# An antibody Fv against a trypanosome yippee-like protein

This site on the yippee-like protein of Trypanosoma congolense poses a mixed chemical problem. Its strands and loops present aromatic rings and prolines alongside charged groups and exposed backbone, so a binder must cover greasy surface while satisfying the polar atoms it buries.

Target sequence: MVQRFRVLMGGSEGYSCRRCGAHLCDVGDVISREFRGKHGKAYLVNRCFNFYFGPPEEKELRTGKHIVRDTFCSNCDAYFGWTYDFAYEDKQRYKISRFVMERKLLQLVSVPPPSPTGGEVAT

Starting Fv: VH: EVQLVESGGGLVQPGGSLRLSCAASGFTNNLYYMHWVRQAPGKGLEWVASILVTVGLTYYADSVKGRFTISADTSKNTAYLQMNSLRAEDTAVYYCAREYGVPFDYWGQGTLVTVSS VL: DIQMTQSPSSLSASVGDRVTITCRASQRVYGIGLVAWYQQKPGKAPKLLIYSASILQSGVPSRFSGSRSGTDFTLTISSLQPEDFATYYCQQYGYGNPFTFGQGTKVEIK

Here is the predicted structure of the unmutated complex.
Amino acid sequence: MVQRFRVLMGGSEGYSCRRCGAHLCDVGDVISREFRGKHGKAYLVNRCFNFYFGPPEEKELRTGKHIVRDTFCSNCDAYFGWTYDFAYEDKQRYKISRFVMERKLLQLVSVPPPSPTGGEVAT
Amino acid sequence: EVQLVESGGGLVQPGGSLRLSCAASGFTNNLYYMHWVRQAPGKGLEWVASILVTVGLTYYADSVKGRFTISADTSKNTAYLQMNSLRAEDTAVYYCAREYGVPFDYWGQGTLVTVSS
Amino acid sequence: DIQMTQSPSSLSASVGDRVTITCRASQRVYGIGLVAWYQQKPGKAPKLLIYSASILQSGVPSRFSGSRSGTDFTLTISSLQPEDFATYYCQQYGYGNPFTFGQGTKVEIK
Repeated sequence: MVQRFRVLMGGSEGYSCRRCGAHLCDVGDVISREFRGKHGKAYLVNRCFNFYFGPPEEKELRTGKHIVRDTFCSNCDAYFGWTYDFAYEDKQRYKISRFVMERKLLQLVSVPPPSPTGGEVAT
Repeated sequence: EVQLVESGGGLVQPGGSLRLSCAASGFTNNLYYMHWVRQAPGKGLEWVASILVTVGLTYYADSVKGRFTISADTSKNTAYLQMNSLRAEDTAVYYCAREYGVPFDYWGQGTLVTVSS
Repeated sequence: DIQMTQSPSSLSASVGDRVTITCRASQRVYGIGLVAWYQQKPGKAPKLLIYSASILQSGVPSRFSGSRSGTDFTLTISSLQPEDFATYYCQQYGYGNPFTFGQGTKVEIK
């Protein structure tokens, strides 16, 4: 079971694009911290925001051959990771539709809690 | 230059079958998504099915699951949509469209499928 | 599934007008900024204008722009030209299936 490591008490944490600050994912969507990208440590995350895809490419990764698409910040075009479209090895298929985010390209940001006096917005 | 050409449309009775083709040319890479999108007369666009060409990974709209099959033959640079158990509501112009990073950046001209008794 | 609701369903405008079309996603969903805008003229296939909510496709005139505010997406034509009279569709893409289109907005000559 993926650990949920935050409880919303009226605020949240997220990873933002290090170049421009655009929100890219919520901390609660991090599945694993044991991944590695092109430039060192990476997160595996369930979903991302504010991005666009590059074309699909076949890559030989440490865990076998995959089809991936690079991900880019939609605000500033900075590369920040990739998504898995396909994994040739059965044991790697849990990654499909999930994202690798390179830690060096991210910044952790705390989202201020909503105003307690009626600024609160339903999700 | 990139071109997509659909064919195989026509008149068919309810319960019948048709196979549509989407011939692609001008692509320099064989690893891309091909989509089928349909448009009923006077109506909007509806996504139908997708395939990751070369790999054969497929996706379907709920409205066509179990009846339609998308496939591709990379040696012919052609994607196919096999449509079985056709219904009147399947009447539409069927487009194929490419996704190569950018969504649906090239479209064919469309082929008309009419399902009528 | 995400529903994409466009408004208005049609509008009339003159050459030179600023035109705004809105598309609302049925829920605030993660990756929702993966919205594209298409232009379709009668008897023709759709043409991609905008992807990822705000990125202008190559070859599309700069009078077209896109933006997002929460679950609301906007296509703006800053100064309508004669060739811009068409039907416009938004589309949610990128989170596998389904790829959901809005119902369309017909832009007509006044």

All structures and binding effects here come from computer modelling, not measurement. Numbering runs sequentially along each chain. Binder residues are marked VH or VL, and unmarked residues belong to the target.

## The first CDR loops of VH and VL

Round 1 applies VH Y32→R / VL G31→S / VL G94→S to the starting design. The CDR-H1 tyrosine grazes P56, VL G31 in CDR-L1 makes a backbone-to-backbone hydrogen bond with C48, and VL G94 in CDR-L3 brushes F53. The model suggests that these mutations leave affinity far lower than before. No reliable pose emerges, so the loss cannot be traced to a particular contact or mutation.

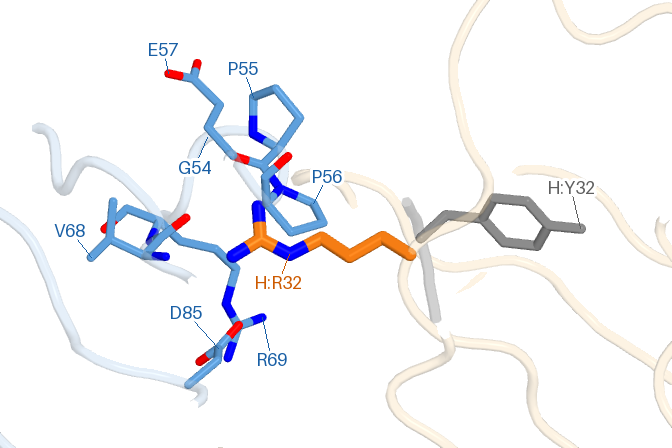
VH Y32→R overlaid on the earlier pose near P55, P56 and R69, with the old side chain gray, the new one orange and target residues blue. Each close-up shows one of several predicted models, with close polar atoms joined by dashes; only those that persist from model to model count as bonds in the text.

Round 2 tries VL Y30→N, replacing a CDR-L1 ring that lies against R47 and F49. The thing to know about this mutation is that it strengthens the predicted interaction, making it the current lead. The asparagine packs against R47 and F99 and hydrogen-bonds to the backbone of C48 and S97, while VL R28 now meets F49. A compact amide probably reaches backbone groups that the ring could not.

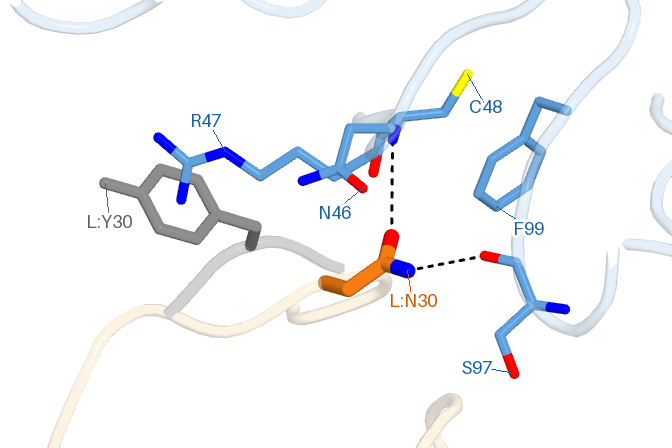
VL Y30→N near R47, C48, S97 and F99, with the old binder overlaid on the new pose.

Round 3 tests VH L31→W / VH Y32→W. The leucine rests on P56, E57, E58 and I67, and the tyrosine skims P56. Due to this pair, the modelled interaction is severely undermined. VH W31 keeps only P56 and E58, and VH W32 still makes little contact, although VH V55 gains Y88. Two indoles may be too bulky here, but their effects cannot be separated.

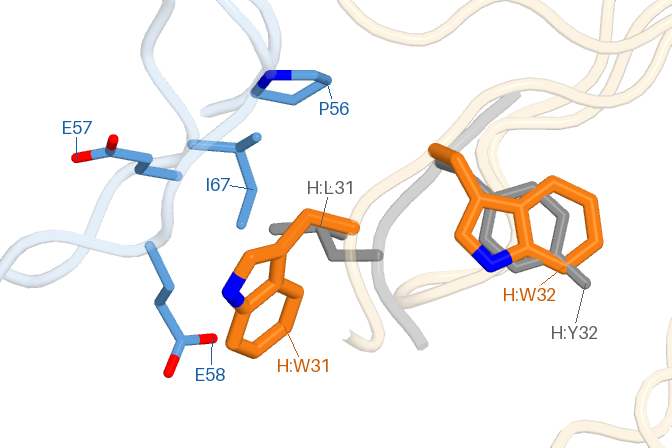
VH L31→W / VH Y32→W beside P56, E57, E58 and I67.

## CDR-L2 and the surface around Y52

Round 4 combines VH N30→R / VL G33→N / VL I55→R. The first two positions have no stable target contact, while the CDR-L2 isoleucine packs against Y52. With these mutations, the binder is expected to bind more strongly, and it becomes the current lead. VL N33 lies against N50 and hydrogen-bonds to the backbone of N50 and F51. VL R55 keeps Y52 and adds a salt bridge to D77, whereas VH R30 stays off the target. Either set of new polar contacts could contribute to the gain.

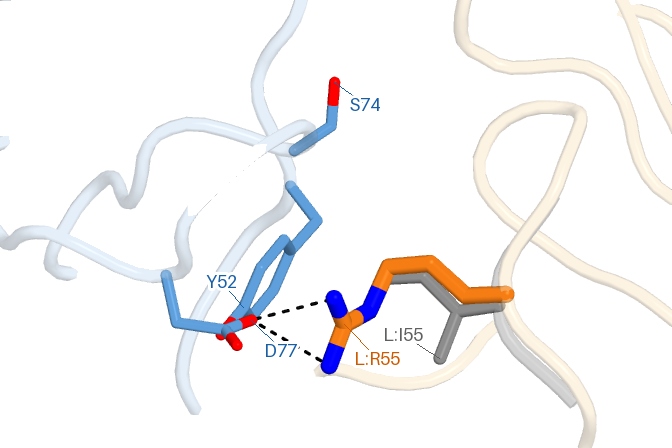
VL I55→R with Y52, S74 and D77.

Round 5 makes VL R55→F, exchanging the arginine that touches both Y52 and D77. The model puts affinity lower than that of the current lead. Phenylalanine still packs against Y52 but cannot pair with D77, which suggests that hydrophobic contact alone does not replace the salt bridge.

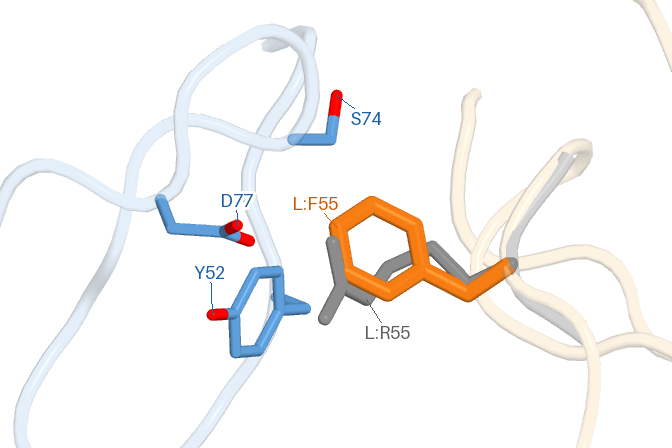
VL R55→F with Y52, S74 and D77.

Round 6 introduces VL S52→P, at a CDR-L2 serine that hydrogen-bonds to the F51 backbone. This mutation leaves the predicted interaction about where it was, and it is not kept. Proline loses the bond and only brushes Y52 and S74, while packing on Y52 passes from VL R55 to VL L34. The bond may be dispensable, or the rearrangement may offset its loss.

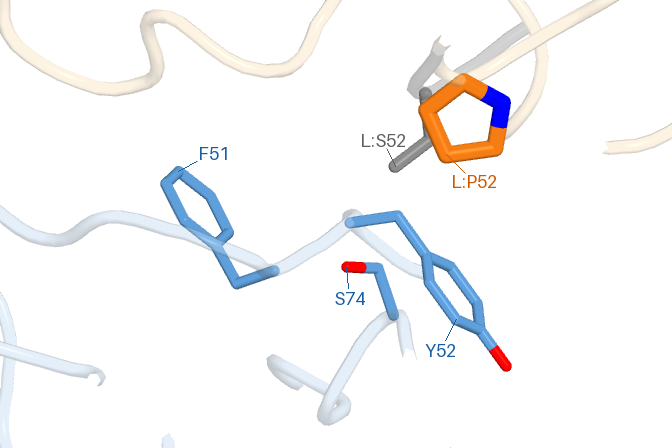
VL S52→P near F51, Y52 and S74.

## CDR-L1 along R47 to F51

Round 7 pairs VL N30→I / VL I32→N. In the current lead, VL N30 touches R47 and F99 and bonds to the C48 backbone, and VL I32 packs against F49. Due to these mutations, the computed interaction is reinforced, and the variant takes over as the current lead. VL I30 only grazes F51, and VL N32 retains F49. VL G31 switches its backbone partner from C48 to N50, and the VL G94 backbone gains a hydrogen bond to R69. Meanwhile VL N33 and framework residue VL R68 lose their bonds to N50. The benefit plausibly comes from the loop settling differently, and neither mutation can be credited alone.

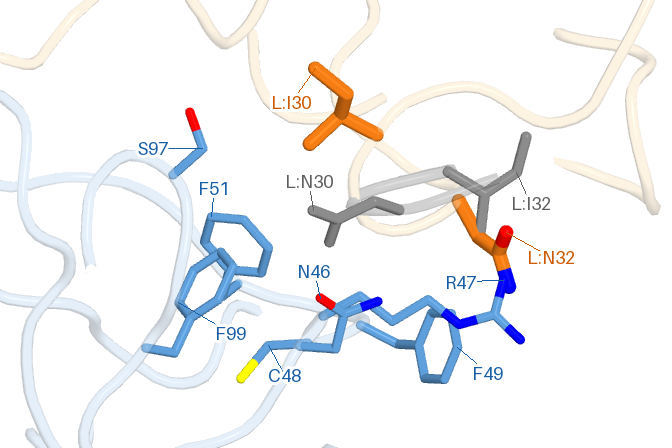
VL N30→I / VL I32→N with R47, C48, F49, F51 and F99.

Round 8 tries VL I30→V / VL G31→V / VL N33→S. The isoleucine brushes F51, the glycine bonds to the N50 backbone, and the asparagine packs against N50 and bonds to the F51 backbone. So edited, the binder is predicted to bind less strongly. VL V30 picks up R47 and F49, but VL V31 has no lasting contact and VL S33 only skims F49, N50 and F51. The contacts of VL N32 with F49 and VL G94 with R69 also disappear. Branched valine may disfavor the glycine's conformation, and serine may be too short to stand in for asparagine.

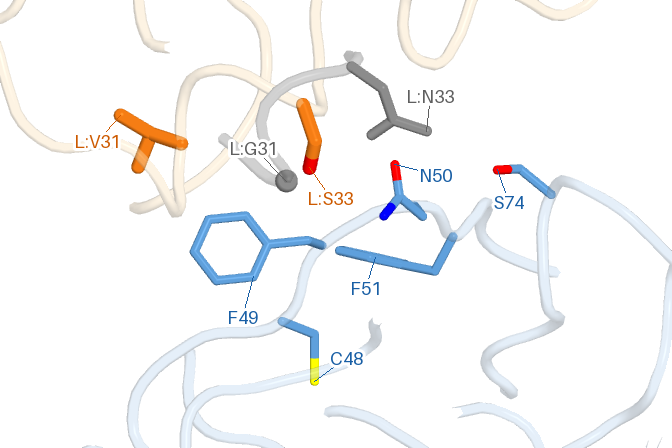
VL N33→S / VL G31→V along C48, F49, N50 and F51.

## CDR-H1 near P56 and E58

Round 9 makes VH R30→F, at a position with no persistent target contact. The model suggests that this leaves affinity far lower than before. The phenylalanine also stays off the target. Elsewhere, VL R28 approaches the like-charged R47 and VL G94 loses its bond to R69. Local contacts do not explain so large a drop, though an exposed hydrophobic ring might disturb the loop or the pose.

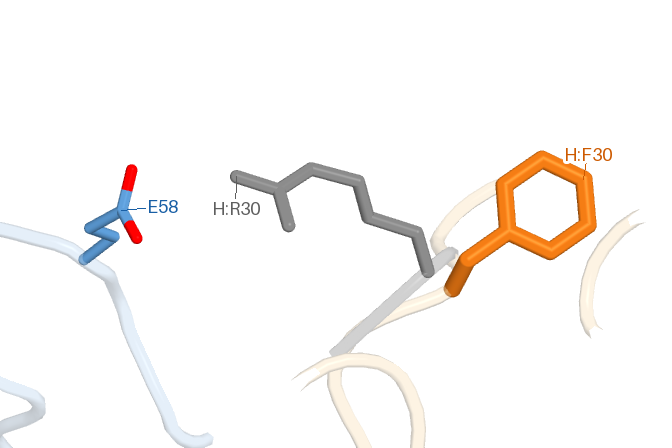
VH R30→F with target residue E58.

Round 10 tests VH Y32→D, replacing the tyrosine that lightly touches P56. This single mutation greatly weakens the predicted interaction, and the model finds no dependable pose. The tyrosine evidently matters more than its slight contact implies, perhaps by supporting CDR-H1. That would also fit the arginine and tryptophan variants, although both carried other mutations.

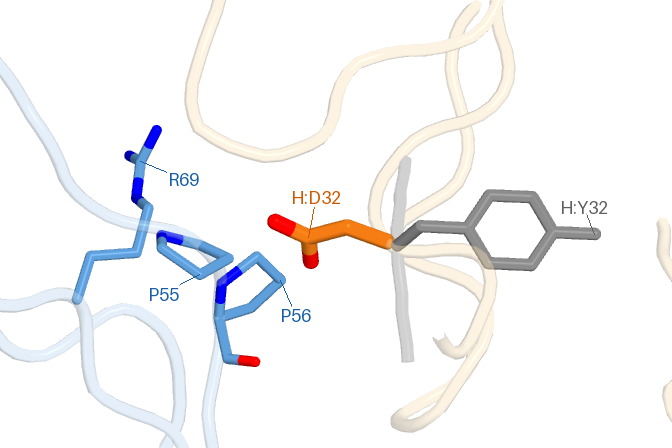
VH Y32→D overlaid on the earlier pose near P55, P56 and R69.

Round 11 tries VH R30→K, again where the arginine has no regular partner on the target. The modelled interaction is essentially undisturbed, and the current lead stays. Lysine makes no stable contact either. A flexible, charged side chain seems acceptable here without needing arginine's particular geometry.

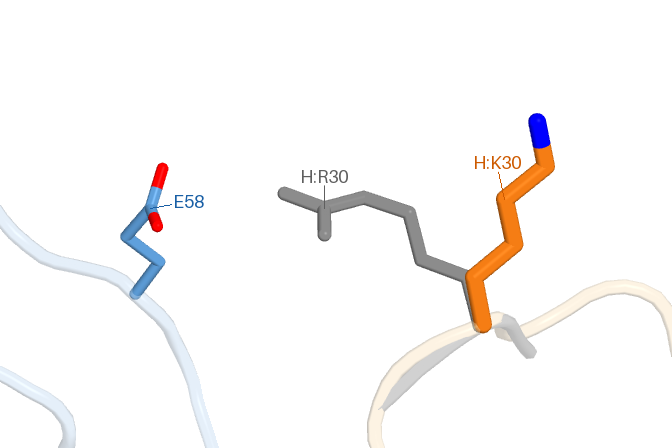
VH R30→K with target residue E58.

## VL contacts around N50, D77 and T83

Round 12 introduces VL N33→Y, replacing the amide that packs against N50 and bonds to the F51 backbone. With this mutation, the binder is expected to bind less strongly. The tyrosine finds no lasting contact, and VL G94 loses its bond to R69. VL Y95 gains packing on R69 and hydrogen bonds to D85 and the Y84 backbone, evidently without making up the difference. Together with the serine variant, this suggests that asparagine has the right reach for this stretch of backbone.

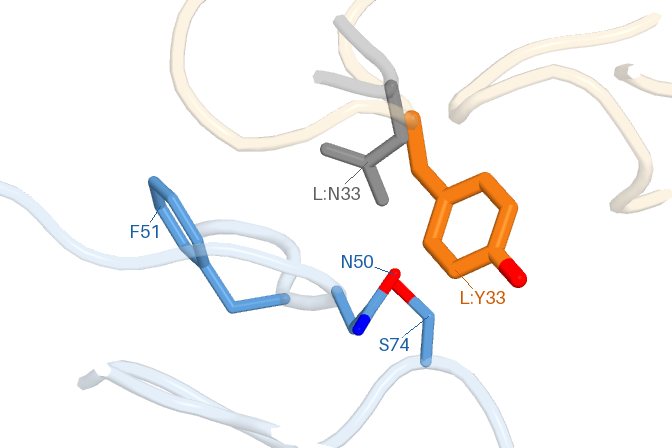
VL N33→Y near N50, F51 and S74.

Round 13 makes VL R55→A. The arginine now packs against Y52 and S74, hydrogen-bonds to the S74 backbone and pairs with D77. The model gives a lower affinity than before. Alanine holds none of these contacts, and VL G94 loses R69 while VL Y95 gains F53. Since phenylalanine also falls short, arginine's polar tip probably matters as well as its packing.

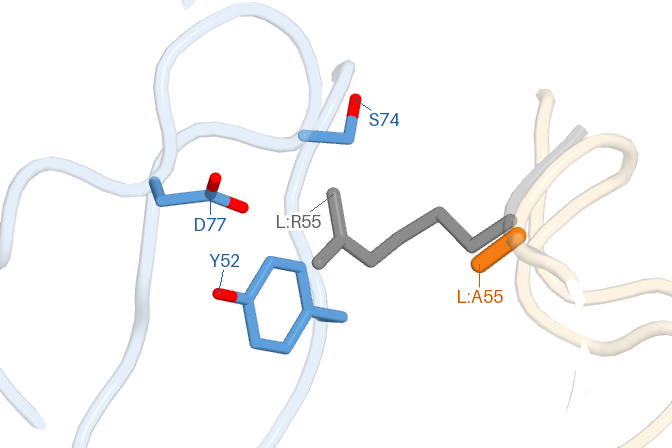
VL R55→A with Y52, S74 and D77.

Round 14 combines VH L57→F / VL R55→F / VL Y95→N. The CDR-H2 leucine grazes D85 and F86, and the arginine engages Y52, S74 and D77. The CDR-L3 tyrosine hydrogen-bonds to T83 and packs against T83, S97 and F99. Together these mutations sharply weaken the predicted interaction. VH F57 packs against F86, VL F55 keeps Y52 and S74 without the polar bonds, and VL N95 retains only S97. The contacts of VL N33 with N50 and VL G94 with R69 are lost too. Removing the salt bridge probably contributes, as in round 5, but the rest cannot be apportioned.

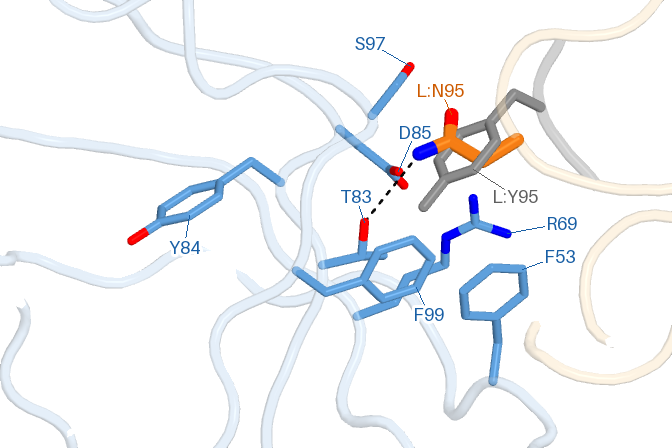
VL Y95→N among R69, T83, D85, S97 and F99.

Round 15 tests VL Y95→S, removing the ring that touches T83, S97 and F99. The computed interaction is largely undisturbed, and the current lead is retained. Serine only brushes R69, D85 and S97, and VL G94 again loses its bond to R69. The contacts do not explain this tolerance, but it suggests that neither the ring nor that bond is essential.

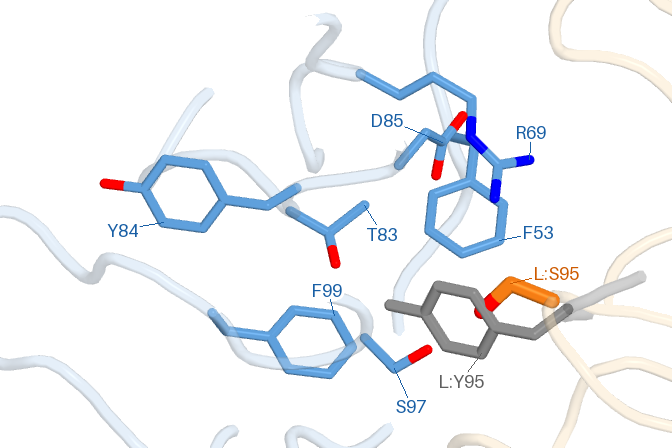
VL Y95→S among R69, T83, D85, S97 and F99.

## What the site asks of a binder

The best design is the lead from round 7, which has a confidently modelled interface and is predicted to bind far better than the start. Relative to the start, it carries VH N30→R / VL Y30→I / VL I32→N / VL G33→N / VL I55→R.

Final Fv: VH: EVQLVESGGGLVQPGGSLRLSCAASGFTNRLYYMHWVRQAPGKGLEWVASILVTVGLTYYADSVKGRFTISADTSKNTAYLQMNSLRAEDTAVYYCAREYGVPFDYWGQGTLVTVSS VL: DIQMTQSPSSLSASVGDRVTITCRASQRVIGNNLVAWYQQKPGKAPKLLIYSASRLQSGVPSRFSGSRSGTDFTLTISSLQPEDFATYYCQQYGYGNPFTFGQGTKVEIK

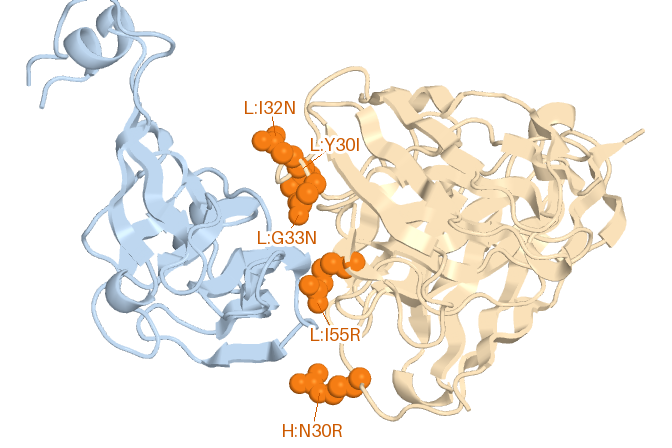
The final complex, with the target pale blue, the binder pale orange and side chains that differ from the start as orange spheres.

The predictions favor a light chain that meets the target's exposed backbone with small or polar residues and answers its charge. VL 55 does best with arginine, which covers Y52 and S74 and pairs with D77. VL 33 prefers asparagine against N50 and F51. Glycine at VL 31 looks worth keeping for its backbone bond, though it is never changed alone, and isoleucine at VL 30 with asparagine at VL 32 is supported as a pair.

On the heavy chain, the models favor keeping VH L31 over P56 and I67, tyrosine at VH 32, and arginine or lysine at VH 30. Other contacts persist but remain untested: VH E99 with R69, VH Y33 with D85, VH Y100 with P55 and P56, VH V55 with I67 and F86, and VL L34 with F51 and F53. VL 52 tolerates proline and VL 95 tolerates serine.

The predictions argue against aromatic rings at VH 30, VL 33 and VL 55, alanine at VL 55, aspartate at VH 32, and paired tryptophans in CDR-H1. They also warn against treating a CDR-H1 position as free to change simply because it makes little contact with the target.